Target, 2-amino-4-hydroxy-6-hydroxymethyldihydropteridine pyrophosphokinase from Pseudomonadota: MSSHIVYLVLGTNLGNRYKNLSKARSEIDELPQTRISKKSKIFKSSAYGPIEQPFFFNLALEVETKLSPLLLLDYLQKVEKKLKREKNSHMKPRTIDIDIVFFDDLKIDKPKLTIPHYDWQNRDFFIKPLLEINCDQVKKAFSEINTEISQNLKSL

Starting minibinder: NPSGRPLTEAEKDRVYDGIRAANKRARALMSRVRNEPLSPGERAELLRQAQEAEDIIERLFARLDHHYALEAAQ

The predicted pose of the binder on its target:
């Protein structure tokens, strides 16, 4: 079975955010038939809205895996649960969020899993880290509007 | 602006922000082309502006590609 190229975005705004990202990366790299091939730097973004919250830390990973999309999702959800159960995580939403943004060039639209991620184009905290690790799918999405412009220019 | 040196972190942030801003502008212009009652001259002007925004996007991606090529060579 050939390996898949998968792009993940990790996010955290609770507890020791550097440690949360480090633990999550370690757990992901230990998944069966899975390894991290690229990692972005950490990007900081403010929480949306007027409510004061700690900055979100986000980073992107390129991952090589032989796992199927749903099996990978299941493992990633277990990593999220494992990190939520550490000493200080019981009271709040997530210590760590792990989002599958792209899985090869697949399109998946299931109740449990939408790939590409349904909101990725609206999230700077996905786009910036993914561009840093040279995610071609993000670049290709920008070229779709260029095609429309070119077609309209030809009709003049 | 391709140079013979890698971008600084601040320069990369400006490139990322520039790509996003130009893309938002191109999308807004094309939404007007699709949805507004435009004269032929108005349509042509909006398309020219959309092409200018796309040209910016292409230059900024080329700058990122060059940066990462320099890093990969090191």
């Amino acid at each position: 079975m050939s390996s898949h190229i998968v792009y993940l975005v990790l996010g955290t705004n609770l507890g020791n955010r550097y440690k949360n990202l480090s633990k999550a990366r370690s757990e992901i790299d230990e998944l069966p038939q899975t390894r991290i091939s690229k990692k972005s730097k950490i990007f900081k973004s403010s929480a949306y809205g007027p409510i004061e919250q700690p900055f979100f830390f986000n980073l992107a990973l390129e991952v090589e895996t032989k796992l199927s999309p749903l099996l990978l999702l299941d493992y990633l959800q277990k990593v999220e649960k494992k990190l939520k159960r550490e000493k200080n995580s019981h009271m709040k939403p997530r210590t760590i969020d792990i989002d599958i943004v792209f899985f090869d060039d697949l399109k998946i639209d299931k109740p449990k899993l939408t790939i590409p991620h349904y909101d990725w184009q609206n999230r700077d905290f996905f786009i910036k880290p993914l561009l840093e690790i040279n995610c071609d799918q993000v670049k290709k999405a920008f070229s779709e509007i260029n095609t429309e412009i070119s077609q309209n220019l030809k009709s003049l | 602006n391709p140079s013979g040196r890698p971008l600084t972190e601040a320069e990369k942030d400006r490139v990322y922000d520039g790509i996003r801003a130009a893309n938002k502008r191109a999308r807004a212009l094309m939404s007007r082309v699709r949805n507004e009652p435009l004269s032929p001259g108005e349509r042509a002007e909006l398309l020219r502006q959309a092409q200018e925004a796309e040209d910016i996007i292409e230059r900024l991606f080329a700058r990122l590609d060059h940066h990462y090529a320099l890093e990969a060579a090191q």

All structures here are computer models, and the binding outcomes are predicted from them rather than measured.

## Variant 1: Y16K

Problem: The starting design, our first parent sequence, has no reliable placement on the target, so Tyr16 in its first helix has no assignable partners. What does lysine do here?

Solution: Predicted affinity falls, and the placement stays uncertain. Losing an aromatic surface may matter, but no contacts confirm this.

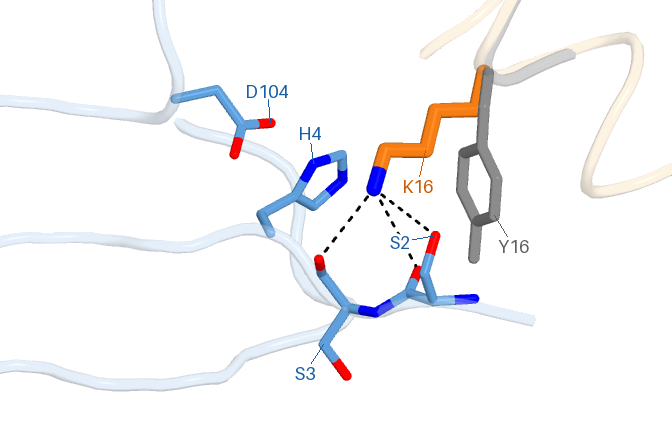
Y16K, with the old binder overlaid on the new pose: old side chain gray, new one orange, and target Ser2, Ser3, His4 and Asp104 blue. Throughout, dashed lines are the polar contacts of just the one model drawn; the text follows the consensus of the predictions, so the two can differ.

## Variant 2: A50M

Problem: Ala50, in the binder's second helix, also lacks known partners. How does the longer methionine fare?

Solution: The mutation lowers predicted affinity. No dependable pose emerges to explain why.

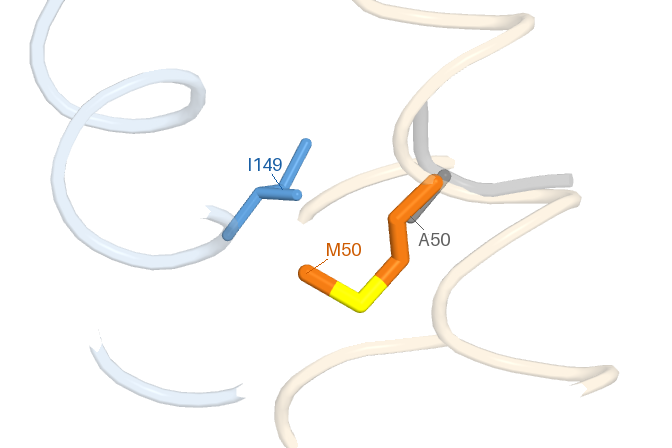
A50M beside target Ile149.

## Variant 3: M30L

Problem: The contacts of the binder's first-helix Met30 are undetermined. Can branched leucine stand in for it?

Solution: Predicted affinity falls, with the pose still unresolved. Both residues are hydrophobic, so shape or reach may be responsible.

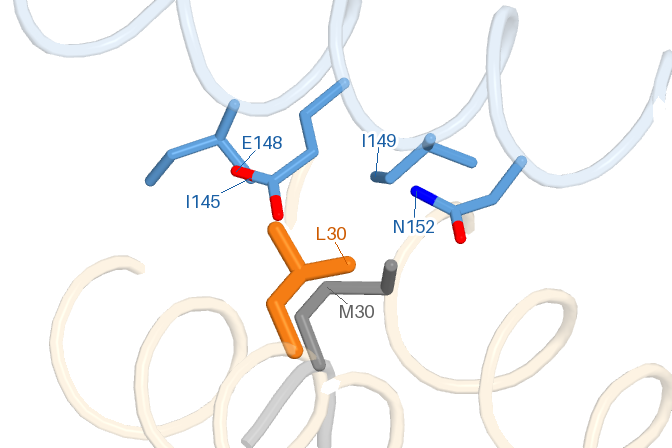
M30L with target Ile145, Glu148, Ile149 and Asn152.

## Variant 4: A50Y

Problem: What happens when the binder's Ala50, still without defined partners, becomes an aromatic tyrosine?

Solution: Again predicted affinity drops, and the model remains unsettled. Since methionine also loses ground, this position may have little room.

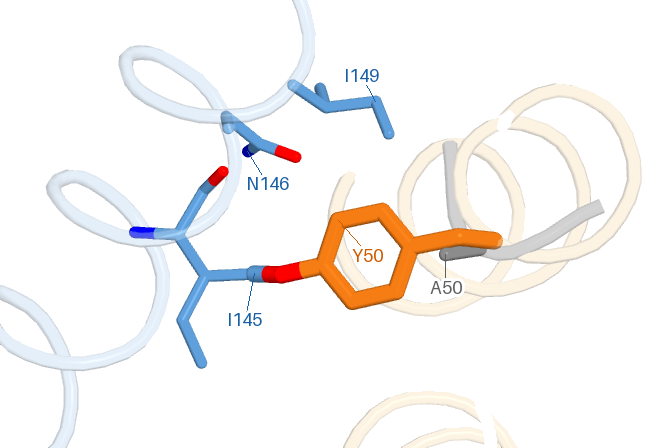
Y50 from the A50Y mutation near target Ile145, Asn146 and Ile149, with the old binder overlaid on the new pose.

## Variant 5: Q51A

Problem: Gln51, in the binder's second helix, has no established contacts. Does trimming it to alanine matter?

Solution: Predicted affinity barely moves. The pose stays uncertain, so we learn little about this side chain's role.

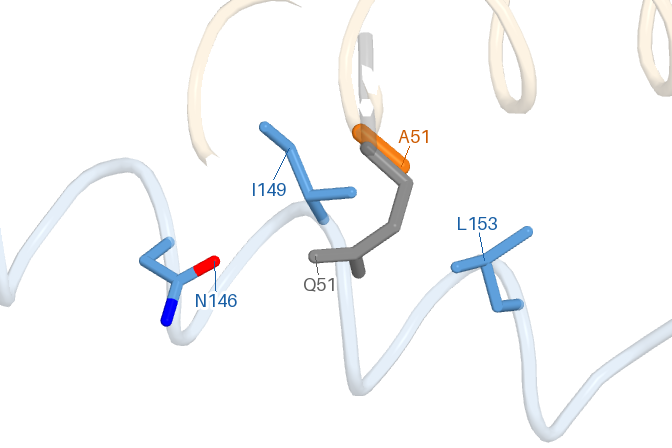
Q51A with target Asn146, Ile149 and Leu153.

## Variant 6: A44M

Problem: The binder's Ala44 lies earlier in that helix, its partners unknown. What does methionine bring?

Solution: There is no appreciable change in predicted affinity. The extra hydrophobic surface does not settle the binder's placement.

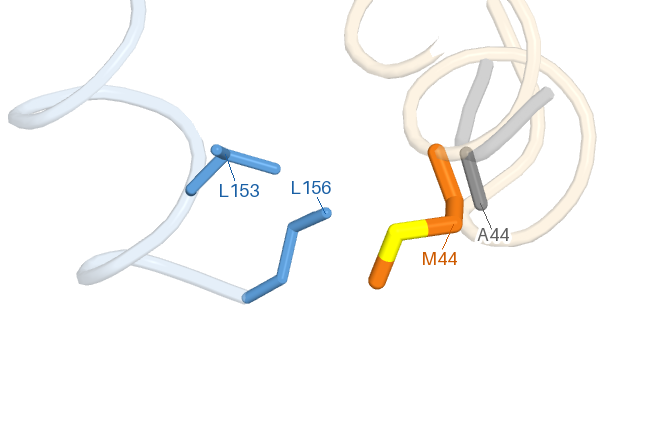
A44M near target Leu153 and Leu156.

## Variant 7: N23F

Problem: Polar Asn23, in the binder's first helix, has no trustworthy contacts either. What follows when it becomes phenylalanine?

Solution: Predicted affinity rises sharply, and a confident pose appears. Phe23 rests against target Gln121, Phe142 and Ile145. The ring probably anchors the binder by covering nonpolar surface that asparagine suits poorly. This variant becomes the parent sequence.

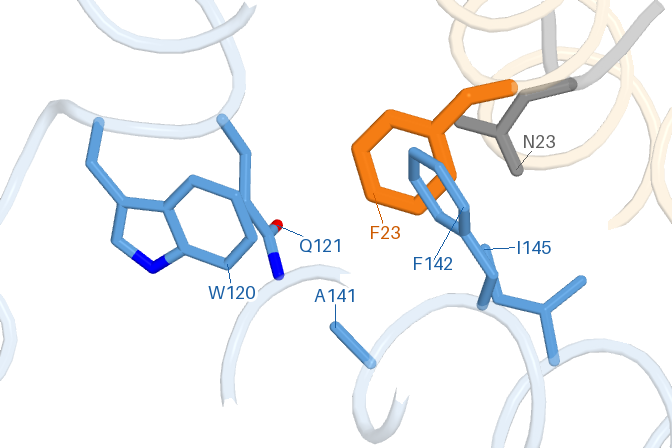
N23F among target Trp120, Gln121, Ala141, Phe142 and Ile145.

## Variant 8: R34N

Problem: The binder's first-helix Arg34 forms a salt bridge with target Glu148. How does neutral asparagine compare?

Solution: Predicted affinity holds steady. Asn34 hydrogen-bonds to the same glutamate, suggesting that a charge is optional here. The parent sequence keeps arginine.

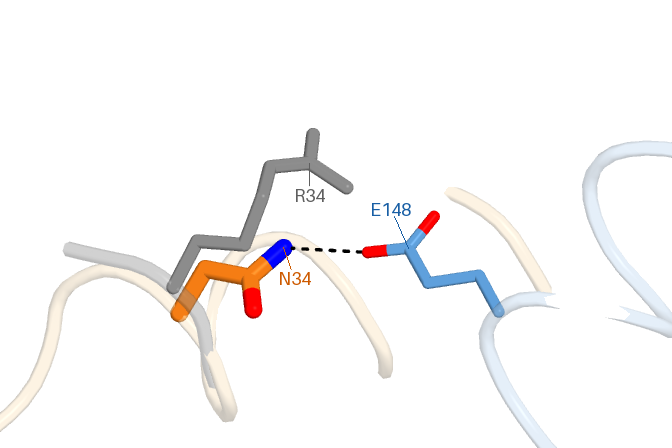
R34N beside target Glu148.

## Variant 9: L47H

Problem: Leu47, in the binder's second helix, lies against target Asn152, Leu153 and Leu156. What is the effect of histidine?

Solution: Predicted affinity falls steeply, and the binder loses its defined placement. A polar ring is probably a poor match for the target's two leucines.

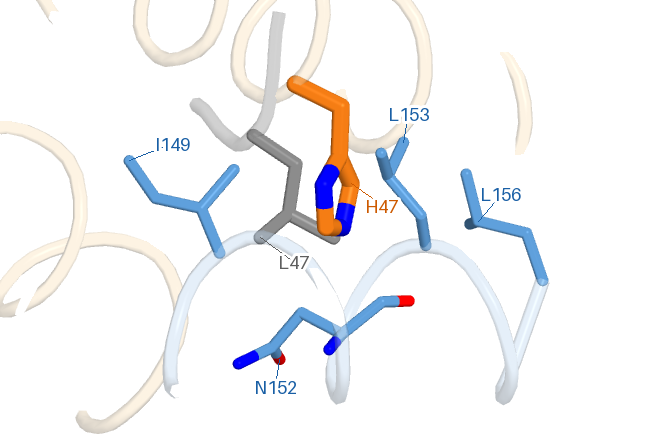
L47H with target Ile149, Asn152, Leu153 and Leu156.

## Variant 10: M30S

Problem: In the current parent sequence, Met30 touches target Glu148, Ile149 and Asn152. What does small, polar serine do?

Solution: A large fall in predicted affinity follows, leaving no reliable pose. Serine presumably cannot cover the same surface. The earlier leucine result hints that methionine's length and flexibility matter alongside hydrophobicity.

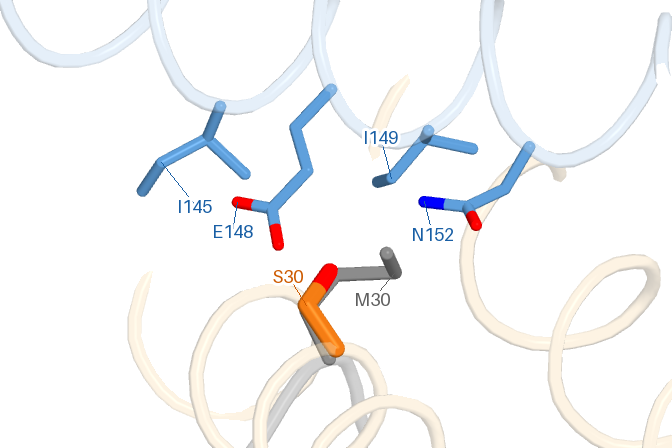
M30S with target Ile145, Glu148, Ile149 and Asn152.

## Variant 11: Y16W

Problem: The binder's Tyr16 now nestles against target Phe43, Lys128, Leu131 and Glu132. How does the larger tryptophan fare?

Solution: Predicted affinity falls. Trp16 keeps target Lys128 and Leu131, trades Phe43 and Glu132 for Ile127 and Phe142, and hydrogen-bonds to Asp124. Binder Lys12, Asp13 and Asp17 lose their original salt bridges. Asp13 pairs with target Lys128 instead, but the other two end up near like charges. The bigger ring seems to shift the helix out of register with its charged partners.

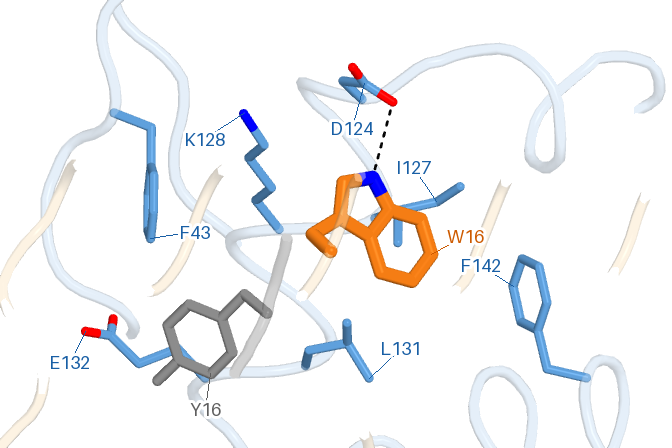
Y16W with target Phe43, Asp124, Ile127, Lys128, Leu131, Glu132 and Phe142.

## Variant 12: M30E

Problem: Binder Met30 contacts target Glu148, Ile149 and Asn152. What about glutamate, which is similar in length but charged?

Solution: The mutation lowers predicted affinity. Glu30 reaches target Ile145 and Ile149 but sits close to Glu148, which likely repels it. Neighboring contacts rearrange too, and binder Arg27 loses its hydrogen bond to the backbone of target Gln121.

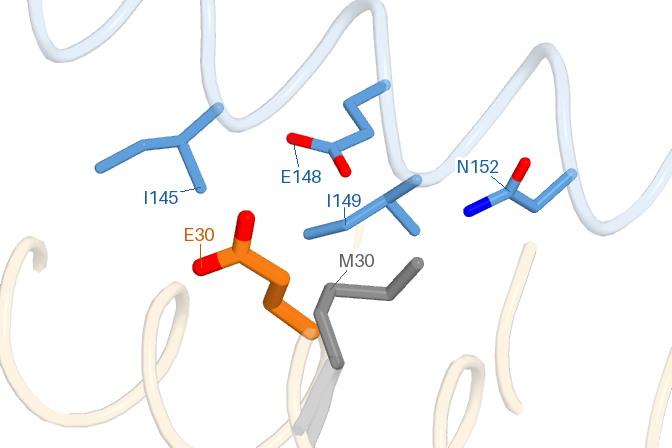
M30E with target Ile145, Glu148, Ile149 and Asn152.

## Variant 13: E54K

Problem: Glu54, in the binder's second helix, leans on target Asn146 and Ile149. What does reversing its charge do?

Solution: Predicted affinity rises greatly. Lys54 touches the same two residues, while binder Phe23 gains target Trp120 and a few contacts elsewhere disappear. These changes do not clearly explain the gain. Lysine's longer hydrocarbon stem may suit Ile149, or its charge may suit a helix bearing Glu148, though it forms no salt bridge. The mutation joins N23F in the parent sequence.

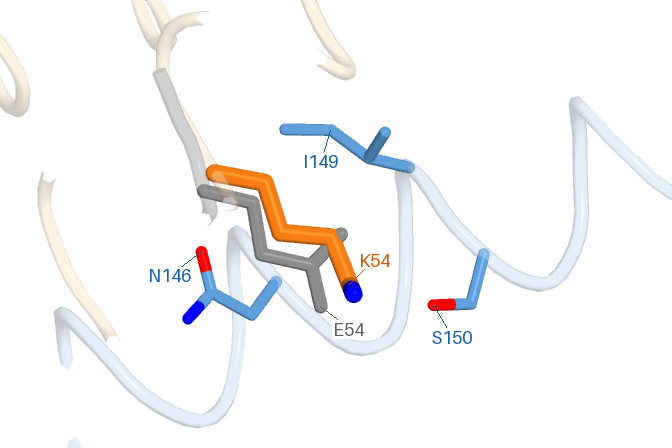
E54K with target Asn146, Ile149 and Ser150.

## Variant 14: F61M

Problem: Farther along the binder's second helix, Phe61 meets target Leu131, Lys139 and Phe142. How does flexible methionine compare?

Solution: Predicted affinity rises. Met61 keeps target Lys139 and Phe142, while binder Leu64 takes over Leu131. Binder Phe23 also reaches target Ile127, and binder Lys12 regains a salt bridge to target Glu132 that lapsed with E54K. A slimmer side chain may let both helices settle better. F61M is carried forward.

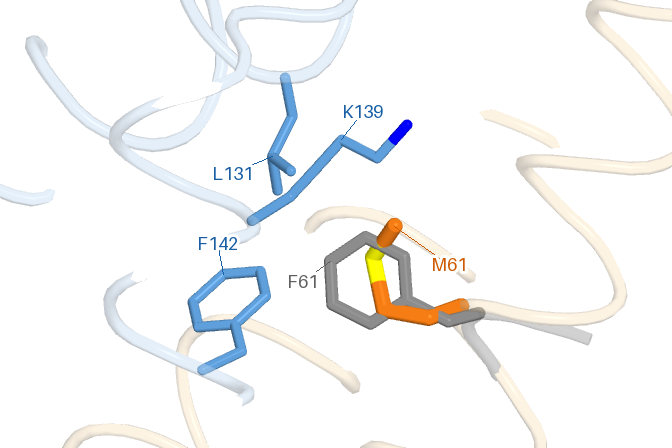
F61M with target Leu131, Lys139 and Phe142.

## Variant 15: A44R

Problem: The binder's Ala44 now touches target Leu156. What happens with a long, charged arginine?

Solution: Predicted affinity is essentially unchanged. Arg44 still touches Leu156, and binder Lys24 adds a hydrogen bond to the backbone of target Asn122. As methionine was also neutral, position 44 appears tolerant. Alanine stays.

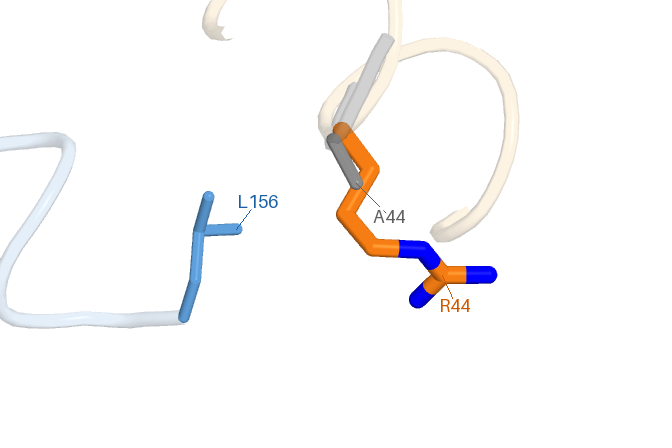
A44R beside target Leu156.

## Variant 16: K24M

Problem: Lys24, in the binder's first helix, makes a salt bridge with target Asp124. What does uncharged methionine do?

Solution: Predicted affinity stays level. Met24 settles against target Asn122, and both it and binder Arg20 are left without a salt bridge to Asp124. The new packing may offset that loss, or those bridges may contribute little. The parent sequence keeps lysine.

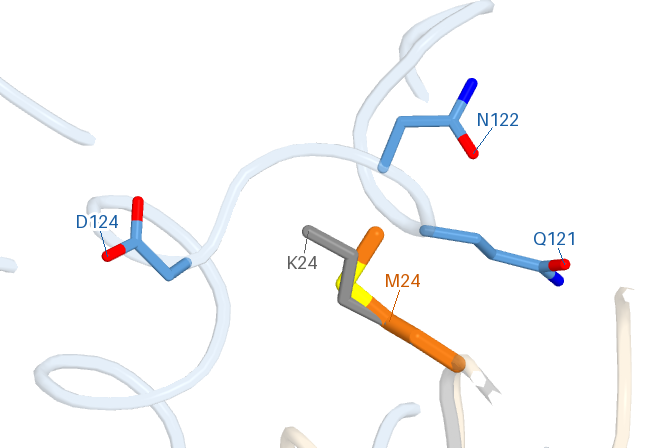
K24M with target Gln121, Asn122 and Asp124.

## What the target favors

The best design, N23F+E54K+F61M, has a confidently modeled interface and far higher predicted affinity than the start: NPSGRPLTEAEKDRVYDGIRAAFKRARALMSRVRNEPLSPGERAELLRQAQEAKDIIERLMARLDHHYALEAAQ

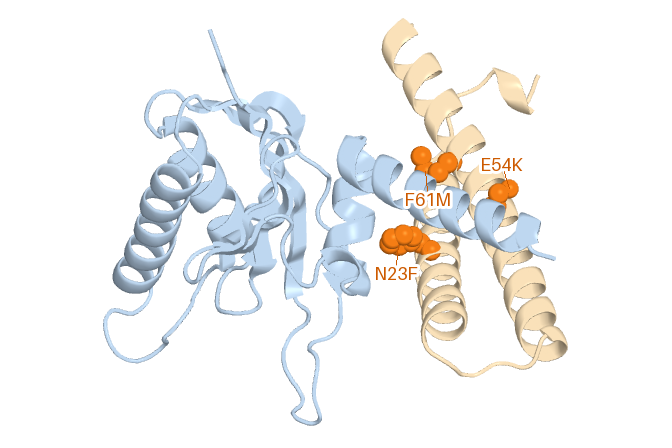
The final complex, with the target pale blue, the binder pale orange and the mutated side chains as orange spheres.

The predictions favor a hydrophobic core spread across both binder helices. Binder Phe23 appears to anchor it, contacting target Trp120, Gln121, Ile127, Ala141, Phe142 and Ile145. Binder Met30 covers target Ile145 and Ile149, and binder Leu47 meets target Asn152 and Leu156. At binder position 16, tyrosine does better than lysine or tryptophan. Position 54 prefers lysine to glutamate, and position 61 prefers flexible methionine to phenylalanine.

Around this core, the models pair binder Lys12, Asp13 and Asp17 with target Glu132, Lys41 and Lys128, respectively. Binder positions 24, 34 and 44 accept the substitutions tried without benefit. The evidence on positions 50 and 51 comes only from uncertain poses, but suggests keeping 50 small.

Above all, the predictions favor avoiding polar replacements at binder positions 30 and 47, an acidic residue beside target Glu148, and extra bulk at position 16 that could disturb the neighboring charge pairs.